Editing a nanobody against CsgH

The target is CsgH, the curli-like amyloid fiber formation chaperone from Agrobacterium.

Target sequence: MVPFFLNALFADGAIAQSSDIYLGTVTDERVTRCGILVNADDMIRIEPFLEGRKDLQGRVVLDLIKDSAAGKSQSRQASGFANGAAGKILASTGRPSDVTVVLTATDRSGKALCEMRRSMKFDAAPTKI

Starting nanobody, numbered sequentially rather than by an antibody scheme: QVQLVESGGGLVQAGGSLRLSCAVSGRDSDYYAVGWFRQAPGKEREFVATISWSGLITLYADSVKGRFTISRDTAKNMVFLQMNSLKIEDTALYYCAVGRPFLVGYTGGAGGPIYWGQGTQVTVSS

The predicted pose of the binder on its target:
């Protein structure tokens, strides 16, 4: 009975959660996969990713459109990428909410590498026991 | 340019626990995602878990979800793999690795890990 799932009462009491992968549309042969990674715990956290040739250079733009009881909001983050180093992009938003993510990646000449538009619905955060 | 040193492997009975550590050092090493991979004798190296540069985005292989937890101490540039409820099938040489697509169970190809550690052995006995 009851006290034994409390065996997960380690100092942090956390239950491990896996993030979800949402794939975008690859529009260039130098790209293997692209999209976003979403962690939906207390907050919704979104990071873009792009896999492909290691010498690939370009720019990533992440638009987040949020619809919640508090109203609508929109934000944009952008970063270049080159030689394995890029500016850090981490979009965060609260829940419950409806979220639309628009991802665009281009190389240095402006050629499309990745495109994504994904709508997601998030309910209130799960209650921990 | 990036160095990875695993530790914490050993012999453990089925149902037991181990915690692996990966010390990450080198230029721009705090910008990389870090993953754990494993290779059992006679098998291809397989993805286990990965954690993003922020420490907030994690992914797990289906075979380890709910049993393993990846975490990151950004100040110490350390990555950990807490392995609980270990099974005989978890016996393998465990590697940490860093890479730029960051995250997905991918031992090769254009977007795979860039730098690898030497590995630490985990042996689960019945």
């Amino acid at each position: 009975m009851v006290p034994f799932f409390l065996n997960a009462l380690f100092a942090d009491g956390a239950i491990a959660q896996s993030s979800d992968i949402y794939l975008g549309t690859v529009t260039d042969e130098r790209v293997t996969r692209c999209g976003i990674l979403v962690n939906a715990d207390d907050m919704i956290r979104i990071e873009p990713f792009l896999e492909g040739r290691k010498d690939l250079q370009g720019r990533v733009v992440l638009d987040l459109i949020k619809d919640s009881a508090a109203g609508k909001s929109q934000s944009r983050q952008a970063s270049g990428f080159a030689n394995g180093a890029a500016g850090k992009i981490l979009a965060s938003t609260g829940r419950p909410s409806d979220v639309t993510v628009v991802l665009t990646a281009t190389d240095r000449s402006g050629k499309a590498l990745c495109e994504m538009r994904r709508s997601m619905k998030f309910d209130a955060a799960p209650t921990k026991i | 340019q990036v160095q990875l040193v695993e530790s914490g492997g050993g012999l453990v009975q089925a149902g037991g626990s181990l915690r692996l550590s990966c010390a990450v050092s080198g230029r721009d090493s705090d910008y990389y995602a870090v993953g754990w991979f494993r290779q059992a004798p006679g098998k291809e190296r397989e993805f286990v878990a990965t954690i993003s540069w922020s420490g907030l985005i994690t992914l797990y292989a289906d075979s380890v979800k709910g049993r393993f937890t990846i975490s990151r101490d950004t100040a110490k540039n350390m990555v950990f793999l807490q392995m609980n409820s270990l099974k005989i099938e978890d016996t393998a040489l465990y590697y940490c690795a860093v890479g730029r697509p960051f995250l997905v169970g991918y031992t090769g190809g254009a977007g795979g890990p860039i730098y690898w550690g030497q590995g630490t052995q985990v042996t689960v006995s019945s």

Every structure and binding effect described here is predicted by computer, and none is measured.

1. Is p.Trp53Asp + p.Leu56Gln predicted to enhance binding of the nanobody to CsgH? Result: No, it greatly reduces predicted binding. In the nanobody's CDR2 loop, Trp53 rests against target Glu47, Lys88 and Leu90, while Leu56 leans on target Arg45. With both replaced by polar side chains, the candidate has no reliable modelled placement. Lost hydrophobic surface is a plausible cause, though this pair alone cannot show which edit is responsible. The starting nanobody remains the working design.

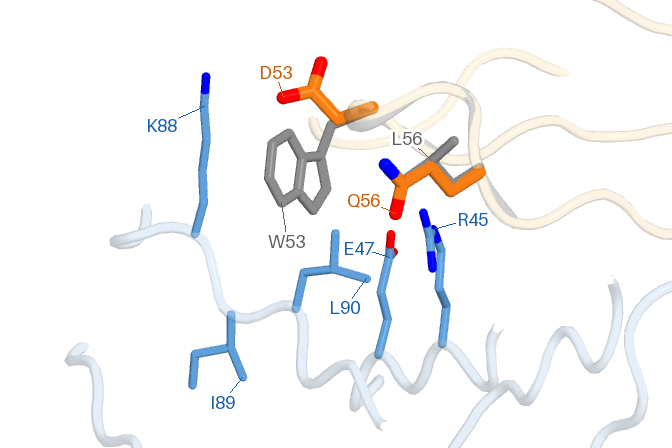
The p.Trp53Asp + p.Leu56Gln candidate laid onto the earlier pose, with old side chains gray, new ones orange, and target Arg45, Glu47, Lys88, Ile89 and Leu90 blue. Throughout, dashed lines are the polar contacts of just the one model drawn; a bond that most other predictions lack is treated as absent in the text.

2. What is p.Pro101Phe likely to do to binding? Result: It is predicted to diminish it sharply. Pro101, in CDR3, sits against target Glu51, and with phenylalanine there no convincing complex emerges. Proline restricts the backbone, so it may hold the loop in a useful shape, or the larger ring may simply not fit. Pro101 stays.

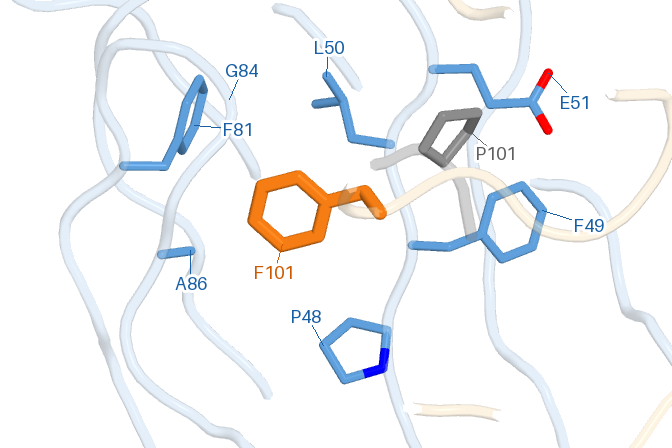
The p.Pro101Phe edit among target residues including Phe49, Glu51 and Phe81.

3. Relative to the working design, is p.Trp53Asp alone expected to bind more tightly or more loosely? Result: Far more loosely, in the prediction. Trading the indole that covers target Glu47, Lys88 and Leu90 for aspartate is enough to leave the pose uncertain, with no help from an edit at position 56. Aspartate probably offers too little surface, and its negative charge may be unwelcome near Glu47. The edit is dropped.

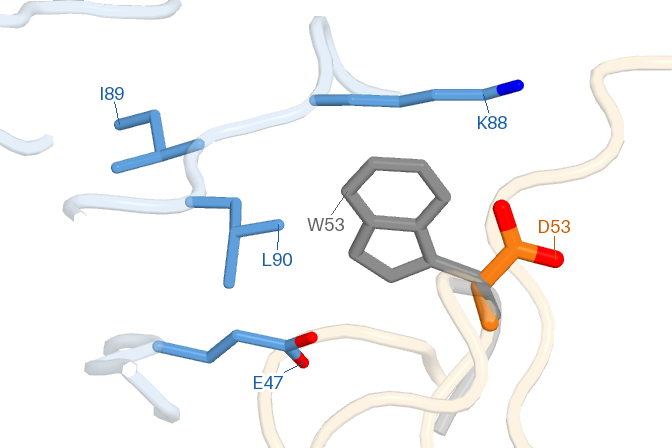
The p.Trp53Asp candidate laid onto the earlier pose, beside target Glu47, Lys88, Ile89 and Leu90.

4. Does p.Arg100His enhance modelled binding? Result: Yes, modelled binding improves. Arg100 in CDR3 only grazes the target loop at Asn83, Gly84 and Ala85, whereas histidine forms a hydrogen bond to the backbone of target Ala82. The backbone of nanobody Pro113 also gains a hydrogen bond to target Lys54. A compact, mostly neutral ring may suit this spot better than a long, positively charged chain. His100 joins the working design.

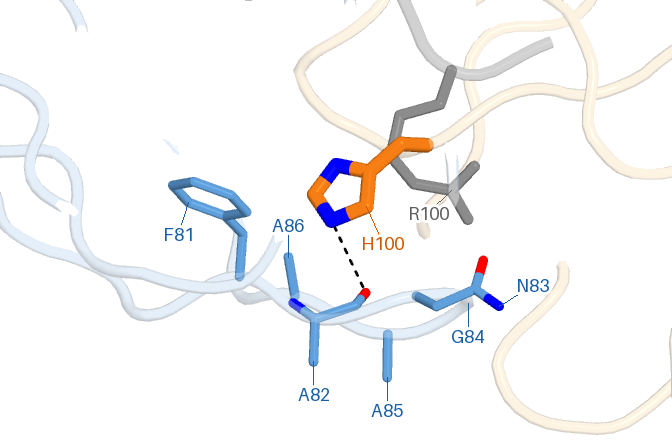
The p.Arg100His edit beside the target stretch from Phe81 to Ala86.

5. What is p.Ile57Asp likely to do to binding? Result: A large loss is expected. Ile57 in CDR2 nestles among target Leu37, Asn39, Arg45 and Glu47, and the aspartate candidate cannot be placed on the target with confidence. Burying a carboxylate is costly, and presumably more so between a greasy leucine and an acidic glutamate. The working design keeps Ile57.

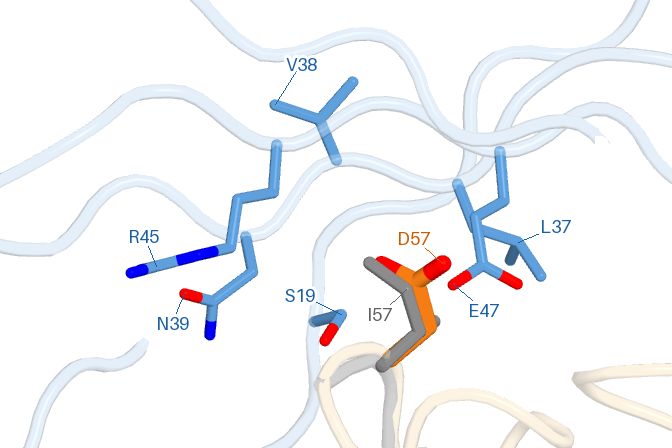
The p.Ile57Asp candidate laid onto the earlier pose, near target Leu37, Asn39, Arg45 and Glu47.

6. Compared with the working design, is p.Thr107Ile a tighter or a looser binder? Result: Looser, as computed. Thr107 in CDR3 touches target Glu51, but isoleucine finds no lasting contact. The two side chains branch in the same way, so the difference may lie in threonine's smaller size or its hydroxyl, a more natural neighbor for a carboxylate. Threonine is retained.

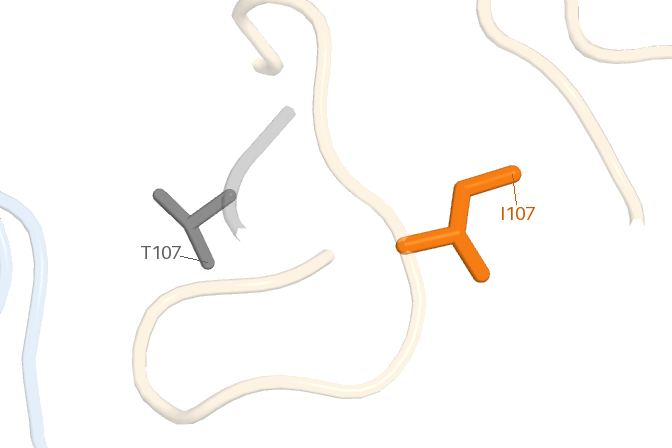
The p.Thr107Ile edit, with the old nanobody laid onto the new pose and no target residue close enough to draw.

7. Does p.Leu59Tyr strengthen binding to CsgH? Result: No, predicted binding is much weaker. Leu59 in CDR2 fits against target Ser19, Ile21 and Leu37, and tyrosine keeps only the contact with Ile21. This largely aliphatic patch seems to match a branched leucine better than a long, flat ring with a polar tip. The candidate is set aside.

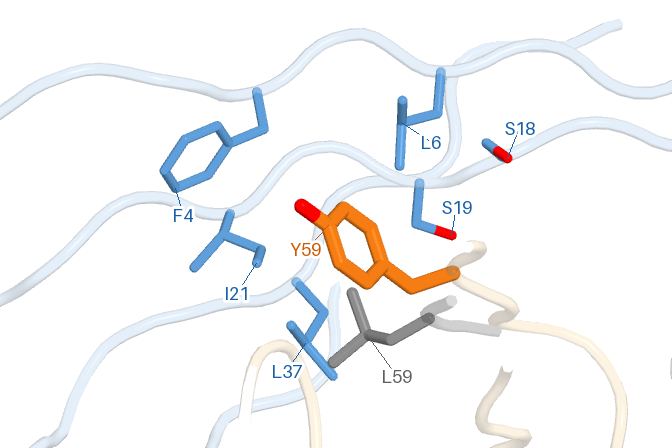
The p.Leu59Tyr edit with target residues including Ser19, Ile21 and Leu37.

8. What is p.Leu56Tyr likely to do to binding? Result: It is predicted to enhance it. Leu56 in CDR2 meets only target Arg45. Tyrosine keeps that contact, adds a hydrogen bond to the same arginine and reaches target Leu90. Next door, nanobody Ile57 gains contact with target Ser19 and loses Asn39. Aromatic rings lie well against both arginine and leucine, which may explain the gain. Tyr56 is carried forward.

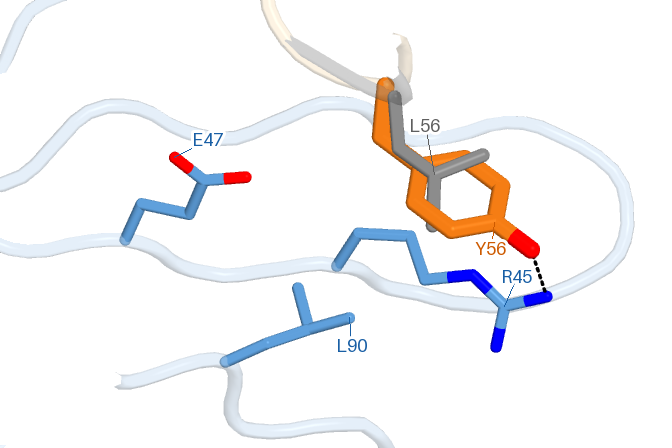
The p.Leu56Tyr edit beside target Arg45, Glu47 and Leu90.

9. Relative to the working design, does p.Tyr56Leu + p.Thr107Trp bind more tightly or more loosely? Result: It is predicted to bind far more loosely. The nanobody adopts a different pose, with position 56 leaving target Arg45 and Leu90 for Asp20 and Ile21. Thr107, which hydrogen-bonds to target Glu51 in the working design, becomes a tryptophan that merely brushes target Gly84. Either edit or both could drive the rearrangement, and neither is kept.

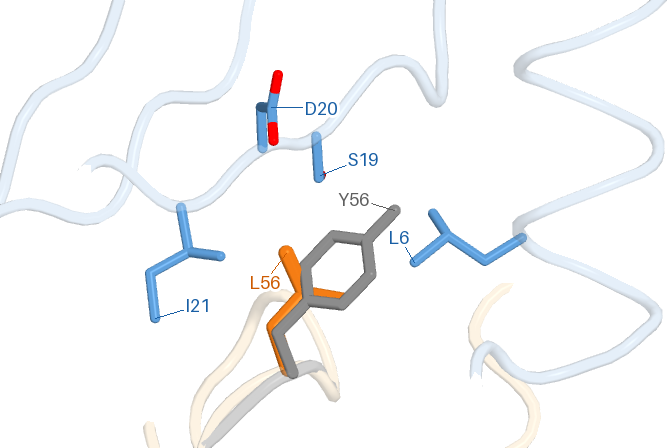
The p.Tyr56Leu edit, with the old nanobody laid onto the new pose, near target Leu6, Ser19, Asp20 and Ile21.

10. Does p.Trp53Leu enhance binding? Result: No, computed binding falls steeply. Trp53 spans target Lys88 and Leu90. Leucine holds on to Lys88 and makes a backbone hydrogen bond to target Glu47, but misses Leu90, and the pose shifts. Nanobody Tyr56 loses its hydrogen bond to target Arg45, while nanobody Ile57 and Phe102 part from target Ser19 and Phe81, respectively. Since aspartate also fares badly, this position appears to need the breadth of the indole. Trp53 stays.

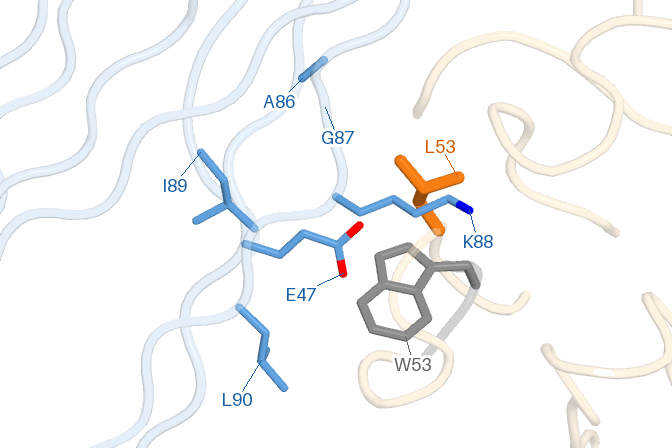
The p.Trp53Leu edit with target Glu47 and the stretch from Ala86 to Leu90.

11. What is p.Tyr31Leu + p.Ala110Asp likely to do to binding? Result: It is expected to improve it. In CDR1, leucine lies against target Lys88, as tyrosine does. In CDR3, Ala110 skims target Thr32, while aspartate skims Gly52, Arg53 and Lys54. Nanobody Ile57 also recovers its contact with target Asn39. The acid may be drawn toward Arg53 and Lys54, but the contacts give no clear explanation, and neither edit can be credited alone. Both enter the working design.

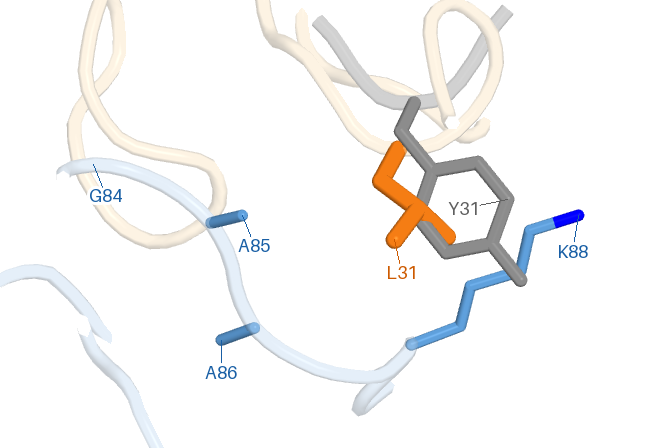
The p.Tyr31Leu edit beside target Gly84, Ala85, Ala86 and Lys88.

12. Next to the working design, is p.Leu103His a tighter or a looser binder? Result: Neither; predicted affinity is about the same. Leu103 in CDR3 contacts target Phe49 and Glu51, and histidine retains only Glu51. A polar ring beside the glutamate may make up for the lost hydrophobic contact, or that contact may matter little. With nothing gained, Leu103 remains.

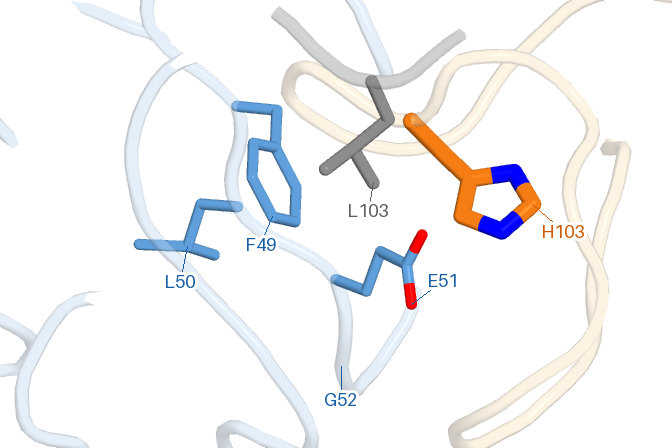
The p.Leu103His edit alongside target Phe49, Leu50, Glu51 and Gly52.

13. Does p.Tyr56Leu on its own enhance binding? Result: No, it greatly reduces modelled binding. Leucine still touches target Arg45, but the hydrogen bond to it disappears, along with the Leu90 contact and a backbone hydrogen bond to target Asn39. Nanobody Ile57 loses target Val38 and nanobody Phe102 loses target Phe81, although His100 picks up target Glu51. Tyrosine seems to help seat the wider interface, and it stays.

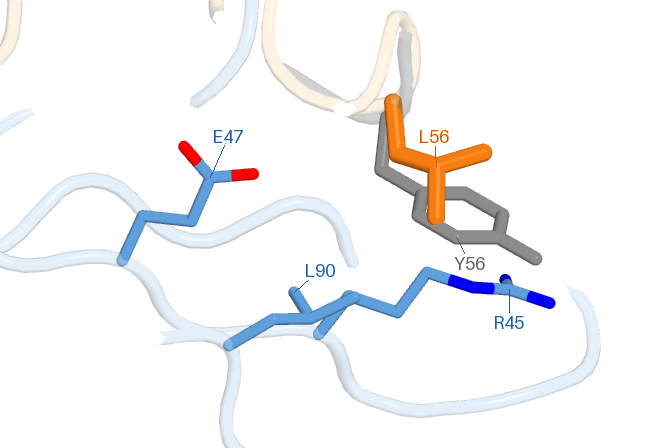
The p.Tyr56Leu edit beside target Arg45, Glu47 and Leu90.

14. What is p.Tyr56Phe likely to do to binding? Result: Little or nothing, by prediction. Phenylalanine lacks tyrosine's hydroxyl and forms no hydrogen bond to target Arg45 or Asn39, yet it still lies against Arg45 and Leu90. This suggests that the ring supplies most of the benefit at position 56, and that a hydrogen bond can be present without adding much. The working design keeps tyrosine.

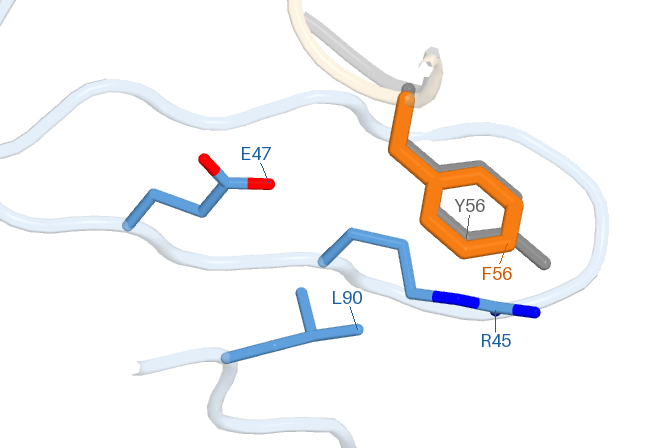
The p.Tyr56Phe edit beside target Arg45, Glu47 and Leu90.

15. Relative to the working design, is p.His100Tyr tighter or looser? Result: Neither; computed affinity roughly matches. In the current complex, His100 rests on target Lys54 and Gly84, while tyrosine only just reaches Gly84. Because the rings perform alike despite different contacts, the earlier gain may owe more to removing arginine than to any particular bond from histidine. His100 is retained.

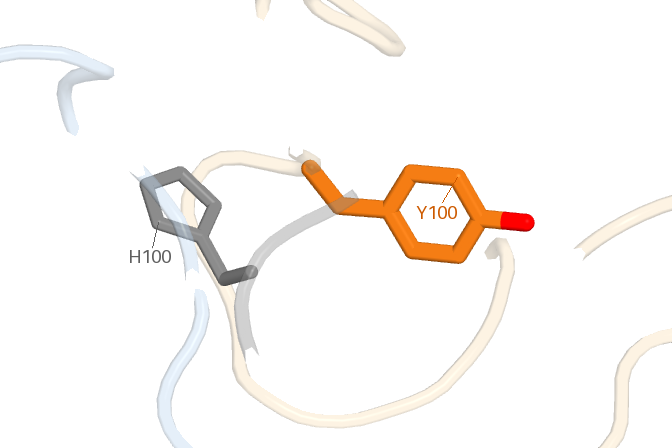
The p.His100Tyr edit, with the old nanobody laid onto the new pose and no target residue close enough to draw.

16. Does p.Ser54Trp improve binding to CsgH? Result: No, predicted binding is far weaker. Ser54 in CDR2 hydrogen-bonds to target Glu47. Tryptophan gives up that bond and settles on target Lys88, Ile89 and Leu90. Meanwhile, nanobody Trp53 loses Leu90, and Tyr56 loses its hydrogen bond to target Arg45. The new ring apparently competes for surface that its neighbors already use well. Serine stays.

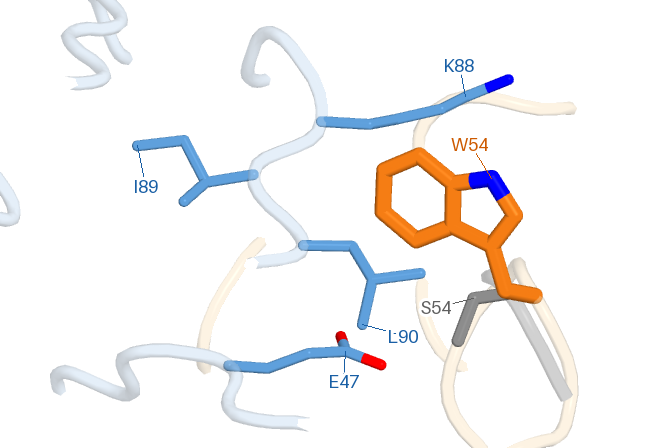
The p.Ser54Trp edit with target Glu47, Lys88, Ile89 and Leu90.

17. What is p.Gly99Leu likely to do to binding? Result: It is expected to diminish it. Gly99, early in CDR3, lightly touches target Gly84. Leucine makes no consistent target contact, and nanobody Ile57 slips away from target Asn39. These small changes do not fully explain the loss; glycine may permit a loop shape that leucine hinders. The edit is not adopted.

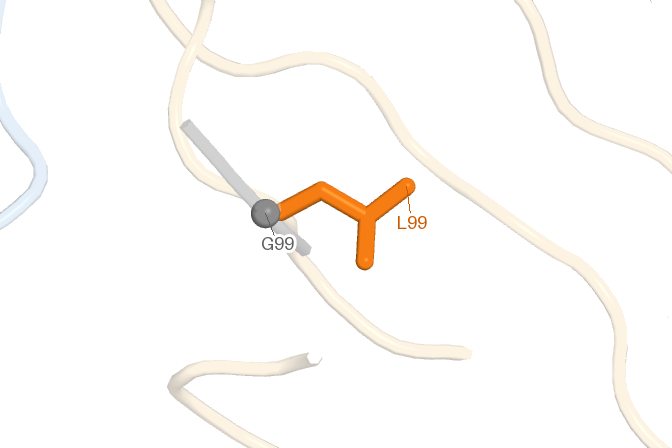
The p.Gly99Leu edit, with no target residue close enough to draw.

18. Compared with the working design, is p.Tyr56Met a tighter or a looser binder? Result: Much looser, as modelled. Methionine contacts target Arg45, but misses Leu90 and makes no hydrogen bond to Arg45 or Asn39. Phenylalanine manages without those bonds, whereas both methionine and leucine fall short, so a flat ring bridging Arg45 and Leu90 looks like the important feature. Tyr56 remains.

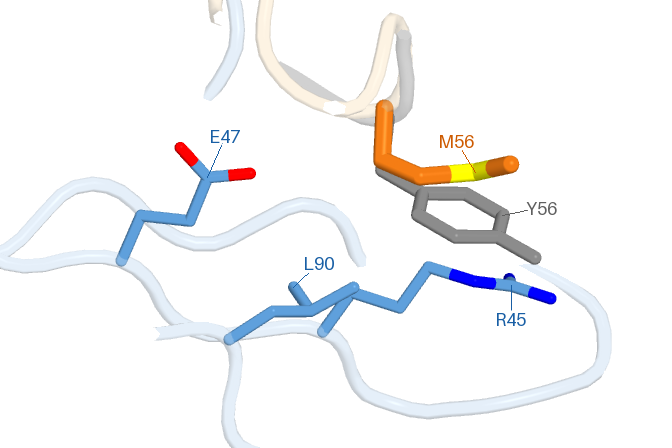
The p.Tyr56Met edit beside target Arg45, Glu47 and Leu90.

The best design overall carries p.Tyr31Leu + p.Leu56Tyr + p.Arg100His + p.Ala110Asp. It is predicted to bind far better than the starting nanobody, and its interface is modelled with confidence.

Final sequence: QVQLVESGGGLVQAGGSLRLSCAVSGRDSDLYAVGWFRQAPGKEREFVATISWSGYITLYADSVKGRFTISRDTAKNMVFLQMNSLKIEDTALYYCAVGHPFLVGYTGGDGGPIYWGQGTQVTVSS

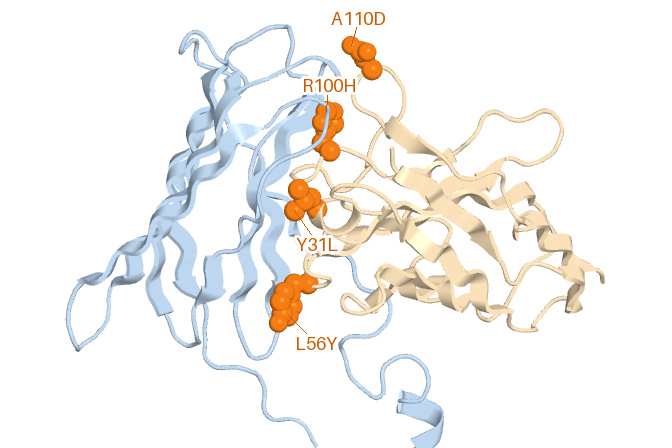
The whole final complex, with CsgH pale blue, the nanobody pale orange and the side chains that differ from the start as orange spheres.

So what does CsgH want from a binder? The predictions favor a closely fitted CDR2, with tryptophan at 53 over target Lys88 and Leu90, and tyrosine or phenylalanine at 56 across target Arg45 and Leu90. Small serines at 52 and 54 hydrogen-bond to target Glu47, while branched, hydrophobic Ile57 and Leu59 cover the patch around target Leu37. Nanobody Thr58 and framework Tyr60, both untested, add hydrogen bonds along target Gln17 to Ser19.

In CDR3, the predictions favor glycine at 99, histidine or tyrosine at 100, proline at 101 and threonine at 107, while 103 accepts leucine or histidine. Nanobody Phe102, also untested, sits in a hydrophobic cluster that includes target Phe49, Val60, Phe81 and Ile89. In CDR1, Asp30 forms a salt bridge with target Lys88, and Leu31 is supported only as a pair with Asp110 in CDR3.

The changes to avoid, on these predictions, are aspartate at 53 or 57, leucine at 53, a non-aromatic side chain at 56, and extra bulk at 54, 59, 99, 101 or 107.